Designing an antibody against a BARD1 BRCT domain

The surface we are covering combines a patch of hydrophobic side chains, a glycine-containing loop and a stretch rich in lysine and arginine. It belongs to a BRCT domain of mouse BRCA1-associated RING domain protein 1, or BARD1, and our binder is an antibody Fv.

The target sequence: LLPKLFDGCYFFLGGNFKHHPRDDLLKLIAAAGGKVLSRKPKPDSDVTQTINTVAYHAKPESDQRFCTQYIVYEDLFNCHPERVRQGKVWMAPSTWLISCIMAFELLPLDS

The starting antibody: VH: EVKLVESEGGLVQPGSSMKFSCTASGFTVGKYDMAWVRQVPGKGLEWVANIDNLLNEIDYLDSLKSRFIISRDNAKNILYLQMSSLKSEDTATYYCARITYNGVMDYWGQGTTLTVSS VL: DIVMTQSQKFMSTSVGDRVSVTCKASQNVFFDLAWYQQKPGQSPKALIYSAENRLSGVPDRFTGSGSGTDFTLTINNVQSEDLAYFCQQDWSIELTFGGGTKLEIK

Co-folded model of the target and the binder:
Amino acid sequence: LLPKLFDGCYFFLGGNFKHHPRDDLLKLIAAAGGKVLSRKPKPDSDVTQTINTVAYHAKPESDQRFCTQYIVYEDLFNCHPERVRQGKVWMAPSTWLISCIMAFELLPLDS
Amino acid sequence: EVKLVESEGGLVQPGSSMKFSCTASGFTVGKYDMAWVRQVPGKGLEWVANIDNLLNEIDYLDSLKSRFIISRDNAKNILYLQMSSLKSEDTATYYCARITYNGVMDYWGQGTTLTVSS
Amino acid sequence: DIVMTQSQKFMSTSVGDRVSVTCKASQNVFFDLAWYQQKPGQSPKALIYSAENRLSGVPDRFTGSGSGTDFTLTINNVQSEDLAYFCQQDWSIELTFGGGTKLEIK
Repeated sequence: LLPKLFDGCYFFLGGNFKHHPRDDLLKLIAAAGGKVLSRKPKPDSDVTQTINTVAYHAKPESDQRFCTQYIVYEDLFNCHPERVRQGKVWMAPSTWLISCIMAFELLPLDS
Repeated sequence: EVKLVESEGGLVQPGSSMKFSCTASGFTVGKYDMAWVRQVPGKGLEWVANIDNLLNEIDYLDSLKSRFIISRDNAKNILYLQMSSLKSEDTATYYCARITYNGVMDYWGQGTTLTVSS
Repeated sequence: DIVMTQSQKFMSTSVGDRVSVTCKASQNVFFDLAWYQQKPGQSPKALIYSAENRLSGVPDRFTGSGSGTDFTLTINNVQSEDLAYFCQQDWSIELTFGGGTKLEIK
């Protein structure tokens, strides 16, 4: 049996959600094996205190293999994926999240 | 029913130590991020500390970091705040709170009052 | 740390009125602002997260708006009770609250 799509991954849903209800996205994350954070990973936090996890479905050489925390937002046209919190956290659009679920694949954010 | 109940407060001398407990029912403390917030008479609300359930992170208000310790006992479903070297400015009503996935403190205890006075 | 300022400590109003409670951050906190209501002798109650999102069970007469440094809680159809309202930023690790705004009902 394979681990679920988001095994080892942690998500915080930030901002406003007009097109995809926030509660539906939370249900999808949970069904896909992801963990939902109640606090946004803060940009000024000490990264030495956070956990280290491995995203099971990330490609071996991908930055997403060990950078497994995500802040997800819906602003599709004004947001580019980027790493924050000293490289420990991704900021990513909700369209990336939905695309991963539809493809059953942890799609790369680094191009 | 989600409920948080803080232990009894008290009057203590400066330099003393005190430990508050917060007993949770209706949910598992170990599955949520938890916080302590205090309300200083005449000055309003001040965040004290958070303990994170998933990232194993503990954060404190910087001025309190050397004197206050947040901890939890998941088997007993209790959140703790250990306070040492207490000062008069620590006089406040202390609340425990649960942090939900919205990033907000959705359930608070009734509060418990600490008075530090000589 | 990020200082949250609620410039009006007290606001006089009447039942049925529309009032706006303002909150200003000392630096950009983007959308990371919550609003809380506190009745005398009670613990705070969360109303709004992420600047404009109501929590479940919060009446739609409460509306949050703003981003960056300037935020507003609009209360339509003010009710007959003595309540305080606090903002709180959630951008930095050291969470900070505004000093509060108390409605005084005539």

Numbering runs sequentially along each chain. Antibody residues are marked heavy or light, and all others are the target's. Every structure and outcome here comes from a prediction model, and real binding may differ. Each round is compared with the baseline, the best design so far.

Round 1. We change heavy glycine 30 to serine and light asparagine 53 to serine, and predicted affinity rises. Heavy position 30, in CDR-H1, has no lasting contact either way, while light Ser53, in CDR-L2, keeps the hydrogen bond to Asn16. The news is elsewhere: heavy Asn102 gains hydrogen bonds to the backbones of Leu13 and Ser38. Perhaps CDR-H3 settles better, though we cannot credit either mutation alone. Both enter the baseline.

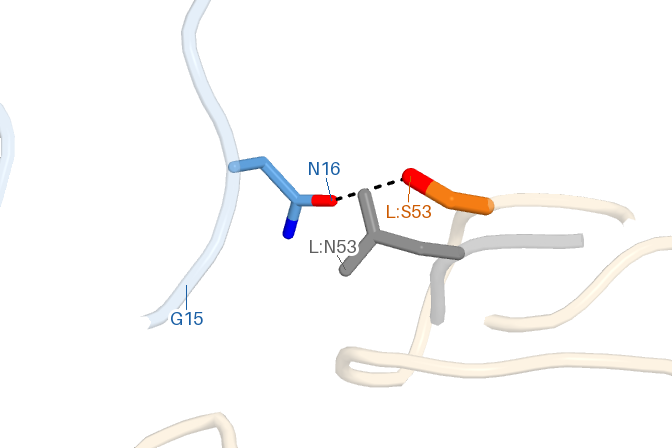
Light asparagine 53 to serine beside Gly15 and Asn16, with the old side chain gray, the new one orange and target residues blue. These views use one predicted model apiece and draw its polar contacts as dashes; the discussion ignores those that don't recur across predictions.

Round 2. Heavy isoleucine 58 to valine, heavy glycine 103 to lysine and light serine 53 to histidine are together predicted to impair binding severely. The model cannot place this antibody reliably. Heavy Ile58, in CDR-H2, had no steady contact, but light Ser53 bonded to Asn16, and heavy Gly103, in CDR-H3, bonded backbone to backbone with Ser38. A long, positive side chain beside Arg39 and Lys40 is one plausible culprit. The baseline stands.

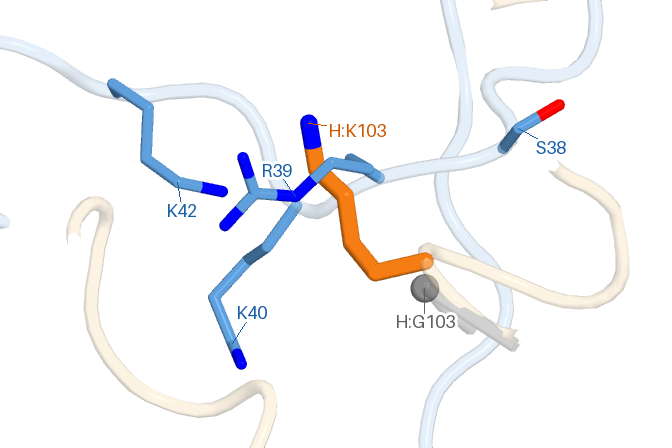
Heavy glycine 103 to lysine, overlaid on the baseline pose near Ser38, Arg39, Lys40 and Lys42.

Round 3. With heavy leucine 54 to glycine, heavy glycine 103 to glutamine and light aspartate 32 to alanine, the antibody is predicted to bind more weakly. Its pose shifts too. Heavy position 54, in CDR-H2, gives up its packing on Tyr10 and Leu37. Heavy Gln103 rests against Lys40 instead of bonding to Ser38, and light position 32, in CDR-L1, loses its salt bridge to Lys40. Any of these losses could matter, and we keep none of the mutations.

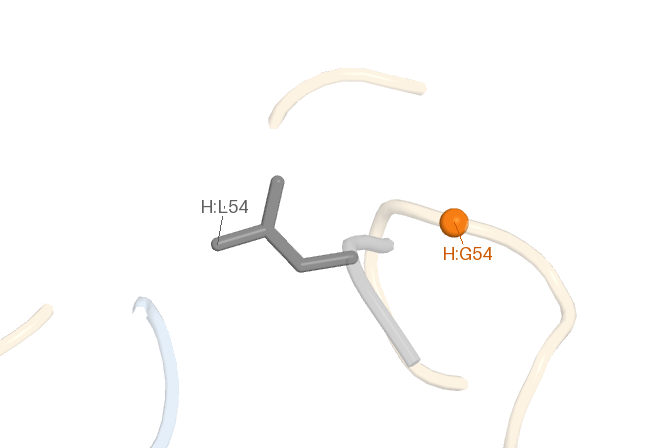
Heavy leucine 54 to glycine, with the old binder overlaid on the new pose and no target residue near enough to draw.

Round 4. We take heavy leucine 55 to isoleucine, and predicted affinity falls. In CDR-H2, the leucine nestled against Tyr10, Leu37 and Gln69, whereas the isoleucine reaches only Val47. Heavy Asn102 also loses its packing on Phe12. These isomers differ in where they branch, so the patch seems to read shape as well as hydrophobicity. Leucine stays.

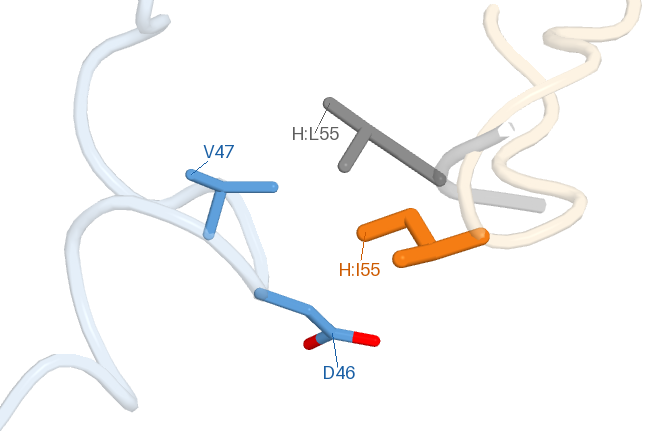
Heavy leucine 55 to isoleucine near Asp46 and Val47, with the old binder overlaid on the new pose.

Round 5. In CDR-L3, light aspartate 90 to tryptophan and light isoleucine 93 to methionine are predicted to impair binding greatly. No dependable pose emerges. Light Asp90 formed a salt bridge with Arg39, while light Ile93 bonded to Arg39 through its backbone and lay against Lys42. Replacing the arginine's charge partner with a bulky ring is the likelier problem, though it is not tested alone. We discard both.

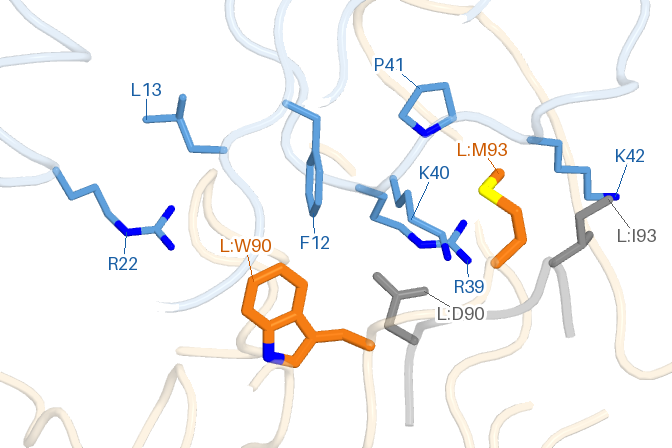
Light aspartate 90 to tryptophan and isoleucine 93 to methionine, with Phe12, Arg22, Arg39, Lys40 and Lys42 among the residues drawn.

Round 6. Heavy threonine 100 to valine gives an antibody predicted to bind more tightly. Both side chains only graze Ser38, so the contacts do not explain it. Trading a hydroxyl for a methyl may help CDR-H3 hold its shape. Valine joins the baseline.

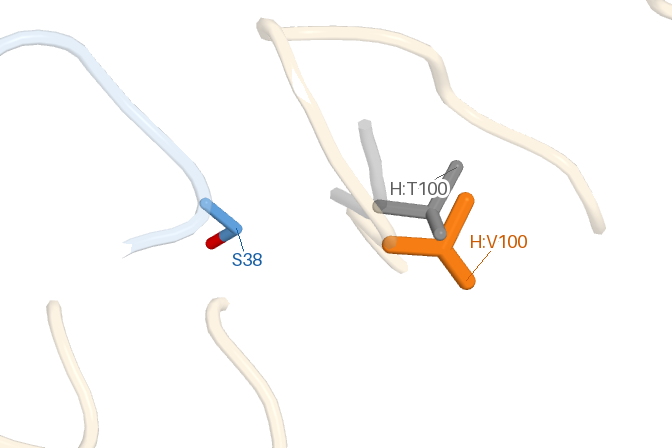
Heavy threonine 100 to valine beside Ser38.

Round 7. Heavy asparagine 56 to glycine leaves predicted affinity about level. This CDR-H2 residue loses its faint touch on Thr50 and Ile51. Heavy Leu55 picks up Ile51 and heavy Glu57 picks up Val47, while light Phe31 leaves Gly15. These small exchanges may cancel, and we keep the asparagine.

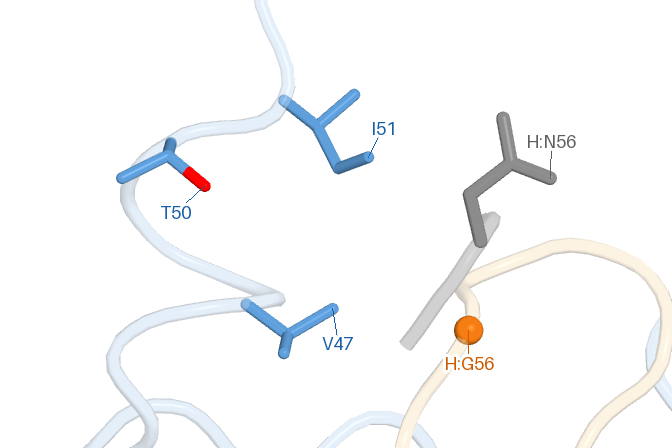
Heavy asparagine 56 to glycine near Val47, Thr50 and Ile51.

Round 8. We combine heavy leucine 54 to threonine, light aspartate 90 to arginine and light leucine 95 to tyrosine, and predicted affinity falls steeply. The antibody's position becomes uncertain. Heavy Leu54 lay against Lys35 and Leu37, while light Asp90 and light Leu95, both in CDR-L3, held Arg39 by charge and by packing. An arginine facing that arginine should repel, but the other mutations may share the blame. None is retained.

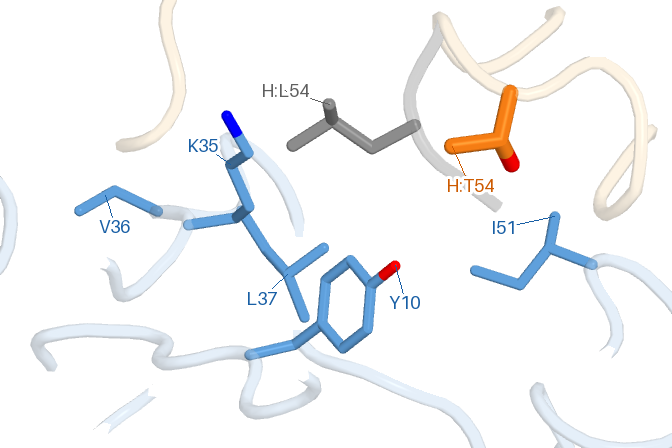
Heavy leucine 54 to threonine, overlaid on the baseline pose near Tyr10, Lys35, Val36, Leu37 and Ile51.

Round 9. Pair heavy valine 100 to serine with light aspartate 32 to glutamate, and the antibody is predicted to bind far more weakly. The model settles on no convincing arrangement. Heavy Val100 only brushed Ser38, and light Asp32 by now only brushed Gly15 and Lys40, so lost contacts tell us little. A preference for a nonpolar residue at heavy 100 would fit both this result and round 6. The baseline holds.

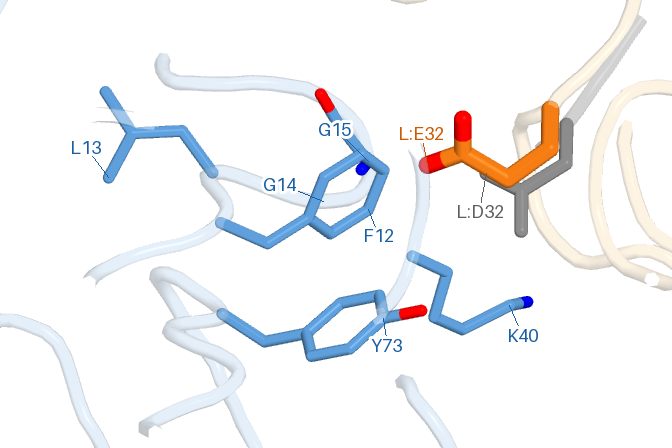
Light aspartate 32 to glutamate, overlaid on the baseline pose near Phe12, Gly15 and Lys40.

Round 10. Light phenylalanine 30 to glycine makes little difference to predicted binding. Neither residue holds a steady contact from this CDR-L1 position, so the ring appears dispensable here. With nothing gained, it stays.

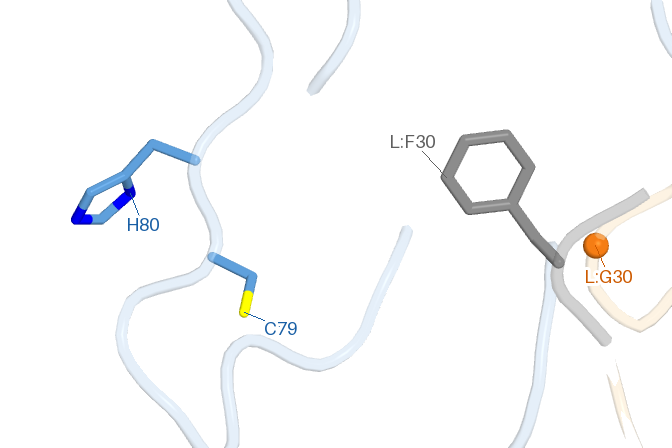
Light phenylalanine 30 to glycine near Cys79 and His80.

Round 11. After light glutamate 52 to aspartate, predicted affinity is essentially unchanged. In CDR-L2, the glutamate leaned on Asn16, while the shorter acid hydrogen-bonds to it and forms a salt bridge with Lys18. Such bonds may earn little where water competes for them. We keep glutamate.

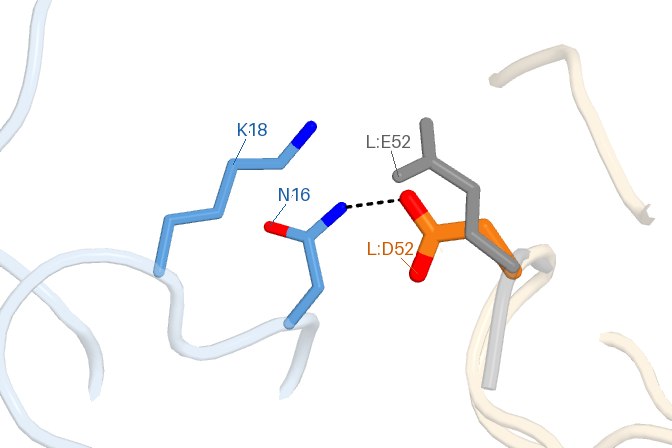
Light glutamate 52 to aspartate beside Asn16 and Lys18.

Round 12. Heavy leucine 55 to phenylalanine, heavy tyrosine 101 to arginine and light phenylalanine 31 to lysine are predicted to impair binding badly. The model offers no trustworthy complex. Heavy Leu55 packed on Tyr10 and Leu37, with a backbone bond to Thr50. Heavy Tyr101, in CDR-H3, skimmed Arg22 and Ser38, and light Phe31, in CDR-L1, covered Gly15. A misfit at heavy 55 would echo round 4, though two added positive charges cloud the picture. We drop all three.

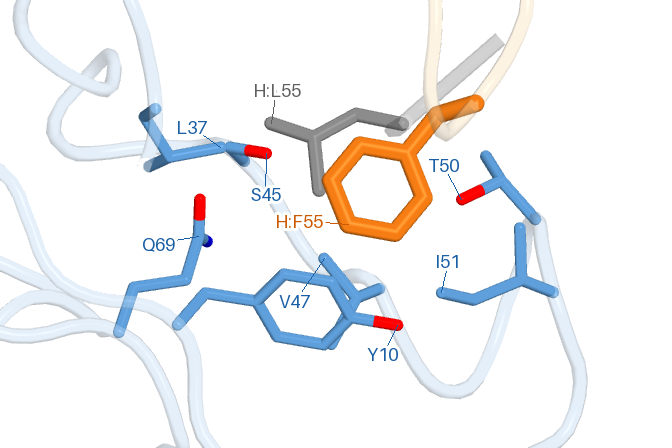
Heavy leucine 55 to phenylalanine, overlaid on the baseline pose near Tyr10, Leu37, Ile51 and Gln69.

Round 13. With light asparagine 28 to arginine, predicted binding hardly moves. This CDR-L1 position has no persistent contact before or after, which probably explains why it tolerates the charge. The baseline is unchanged.

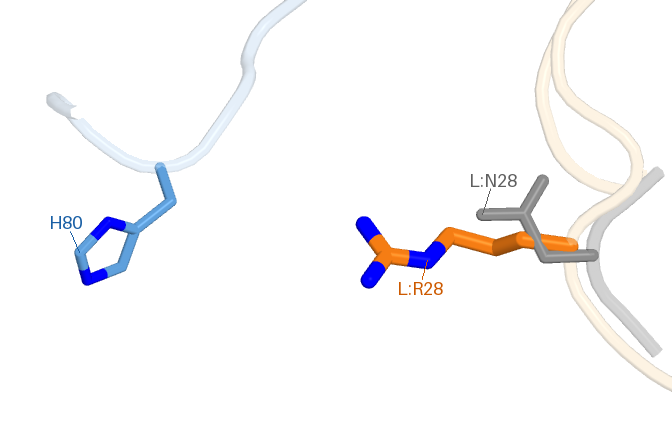
Light asparagine 28 to arginine near His80.

Round 14. Heavy tyrosine 101 to lysine, light aspartate 32 to glutamate and light isoleucine 93 to tyrosine are together predicted to improve binding. Light Glu32 reaches further than the aspartate, packing on Phe12 and bonding to the Gly15 backbone. Light Tyr93 keeps the contacts with Arg39 and Lys42, and adds a hydrogen bond to Lys40 and packing on Pro43. Heavy Lys101 lies against Arg22 despite their like charges. Arg39 gains packing from heavy Asn50 and a salt bridge from heavy Asp59, but loses a backbone bond from light Ser92; light Ser50 gains a bond to Gly15. The credit belongs to the trio, which becomes the baseline. Since light Glu32 is accommodated here, suspicion for round 9 shifts toward the serine.

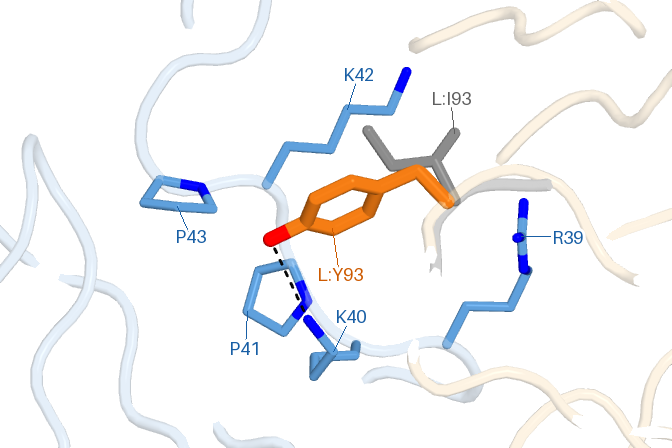
Light isoleucine 93 to tyrosine beside Arg39, Lys40, Pro41, Lys42 and Pro43.

Round 15. We make heavy glutamate 57 to aspartate, heavy glycine 103 to serine and light tryptophan 91 to tyrosine, and predicted affinity falls. Heavy Asp57, in CDR-H2, only grazes Val47, where glutamate packed. Light Tyr91, in CDR-L3, keeps the backbone bond to Lys40 but loses the tryptophan's packing there. Heavy Ser103 still bonds to Ser38. Contacts with Phe12 and Gly15 also slip, and new salt bridges to Arg39 and Lys40 apparently fail to compensate. We keep the baseline.

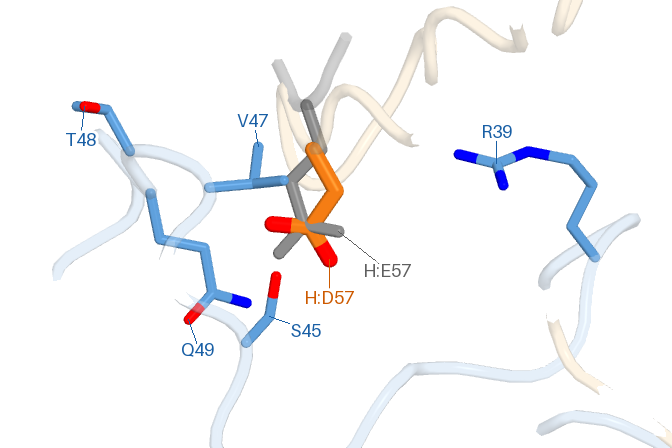
Heavy glutamate 57 to aspartate near Arg39, Val47 and Gln49.

Round 16. Light tyrosine 93 to leucine is predicted to bind about as tightly. Leucine preserves the backbone bond to Arg39 and the packing on Lys42, but gives up Lys40 and Pro43. Light Asp90 gains a salt bridge to Lys42, while heavy Asn50 and heavy Asp59 lose contacts with Arg39. The tyrosine's extra contacts therefore seem replaceable, though we retain it.

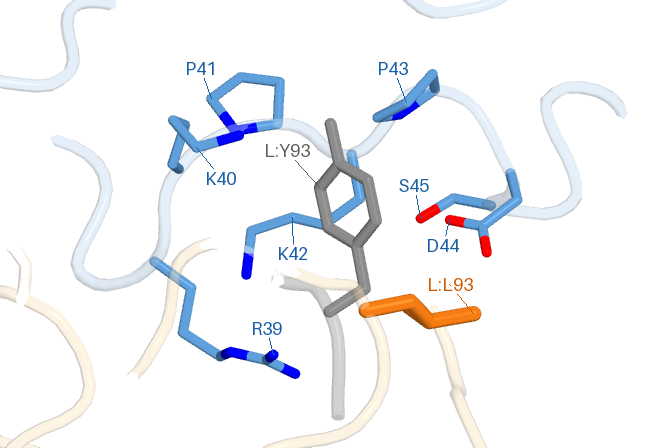
Light tyrosine 93 to leucine beside Arg39, Lys40, Lys42 and Pro43.

The best design is the one from round 14, confidently modelled and predicted to bind far more tightly than the start. It carries heavy Ser30, Val100 and Lys101, and light Glu32, Ser53 and Tyr93.

Its sequence: VH: EVKLVESEGGLVQPGSSMKFSCTASGFTVSKYDMAWVRQVPGKGLEWVANIDNLLNEIDYLDSLKSRFIISRDNAKNILYLQMSSLKSEDTATYYCARIVKNGVMDYWGQGTTLTVSS VL: DIVMTQSQKFMSTSVGDRVSVTCKASQNVFFELAWYQQKPGQSPKALIYSAESRLSGVPDRFTGSGSGTDFTLTINNVQSEDLAYFCQQDWSYELTFGGGTKLEIK

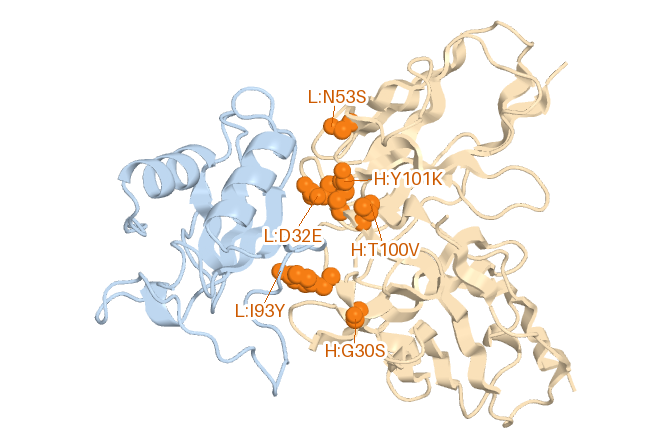
The final complex, with the target pale blue, the binder pale orange and side chains that differ from the start as orange spheres.

So what does this target want? The predictions favor leucines at heavy 54 and 55 on the Tyr10 and Leu37 patch, with the clearest evidence at 55. They favor surrounding Arg39 with acids, light Asp90 and heavy Asp59, and with nonpolar packing from heavy Ile99 and light Leu95. Light Trp91 covers Lys40, and either tyrosine or leucine at light 93 covers Lys42. In CDR-H3, they favor valine at heavy 100, with heavy Asn102 and Gly103 bonding to the Ser38 backbone. Around Gly15 and Asn16, the best model uses polar partners, light Glu32, Ser50, Glu52 and Ser53.

The predictions argue against reshaping heavy Leu55 and, less firmly because those mutations came in groups, against shrinking heavy Leu54, enlarging heavy Gly103 or removing the charge of light Asp90. They show no reward simply for adding salt bridges, and little response to the changes at light 28, light 30 and heavy 56.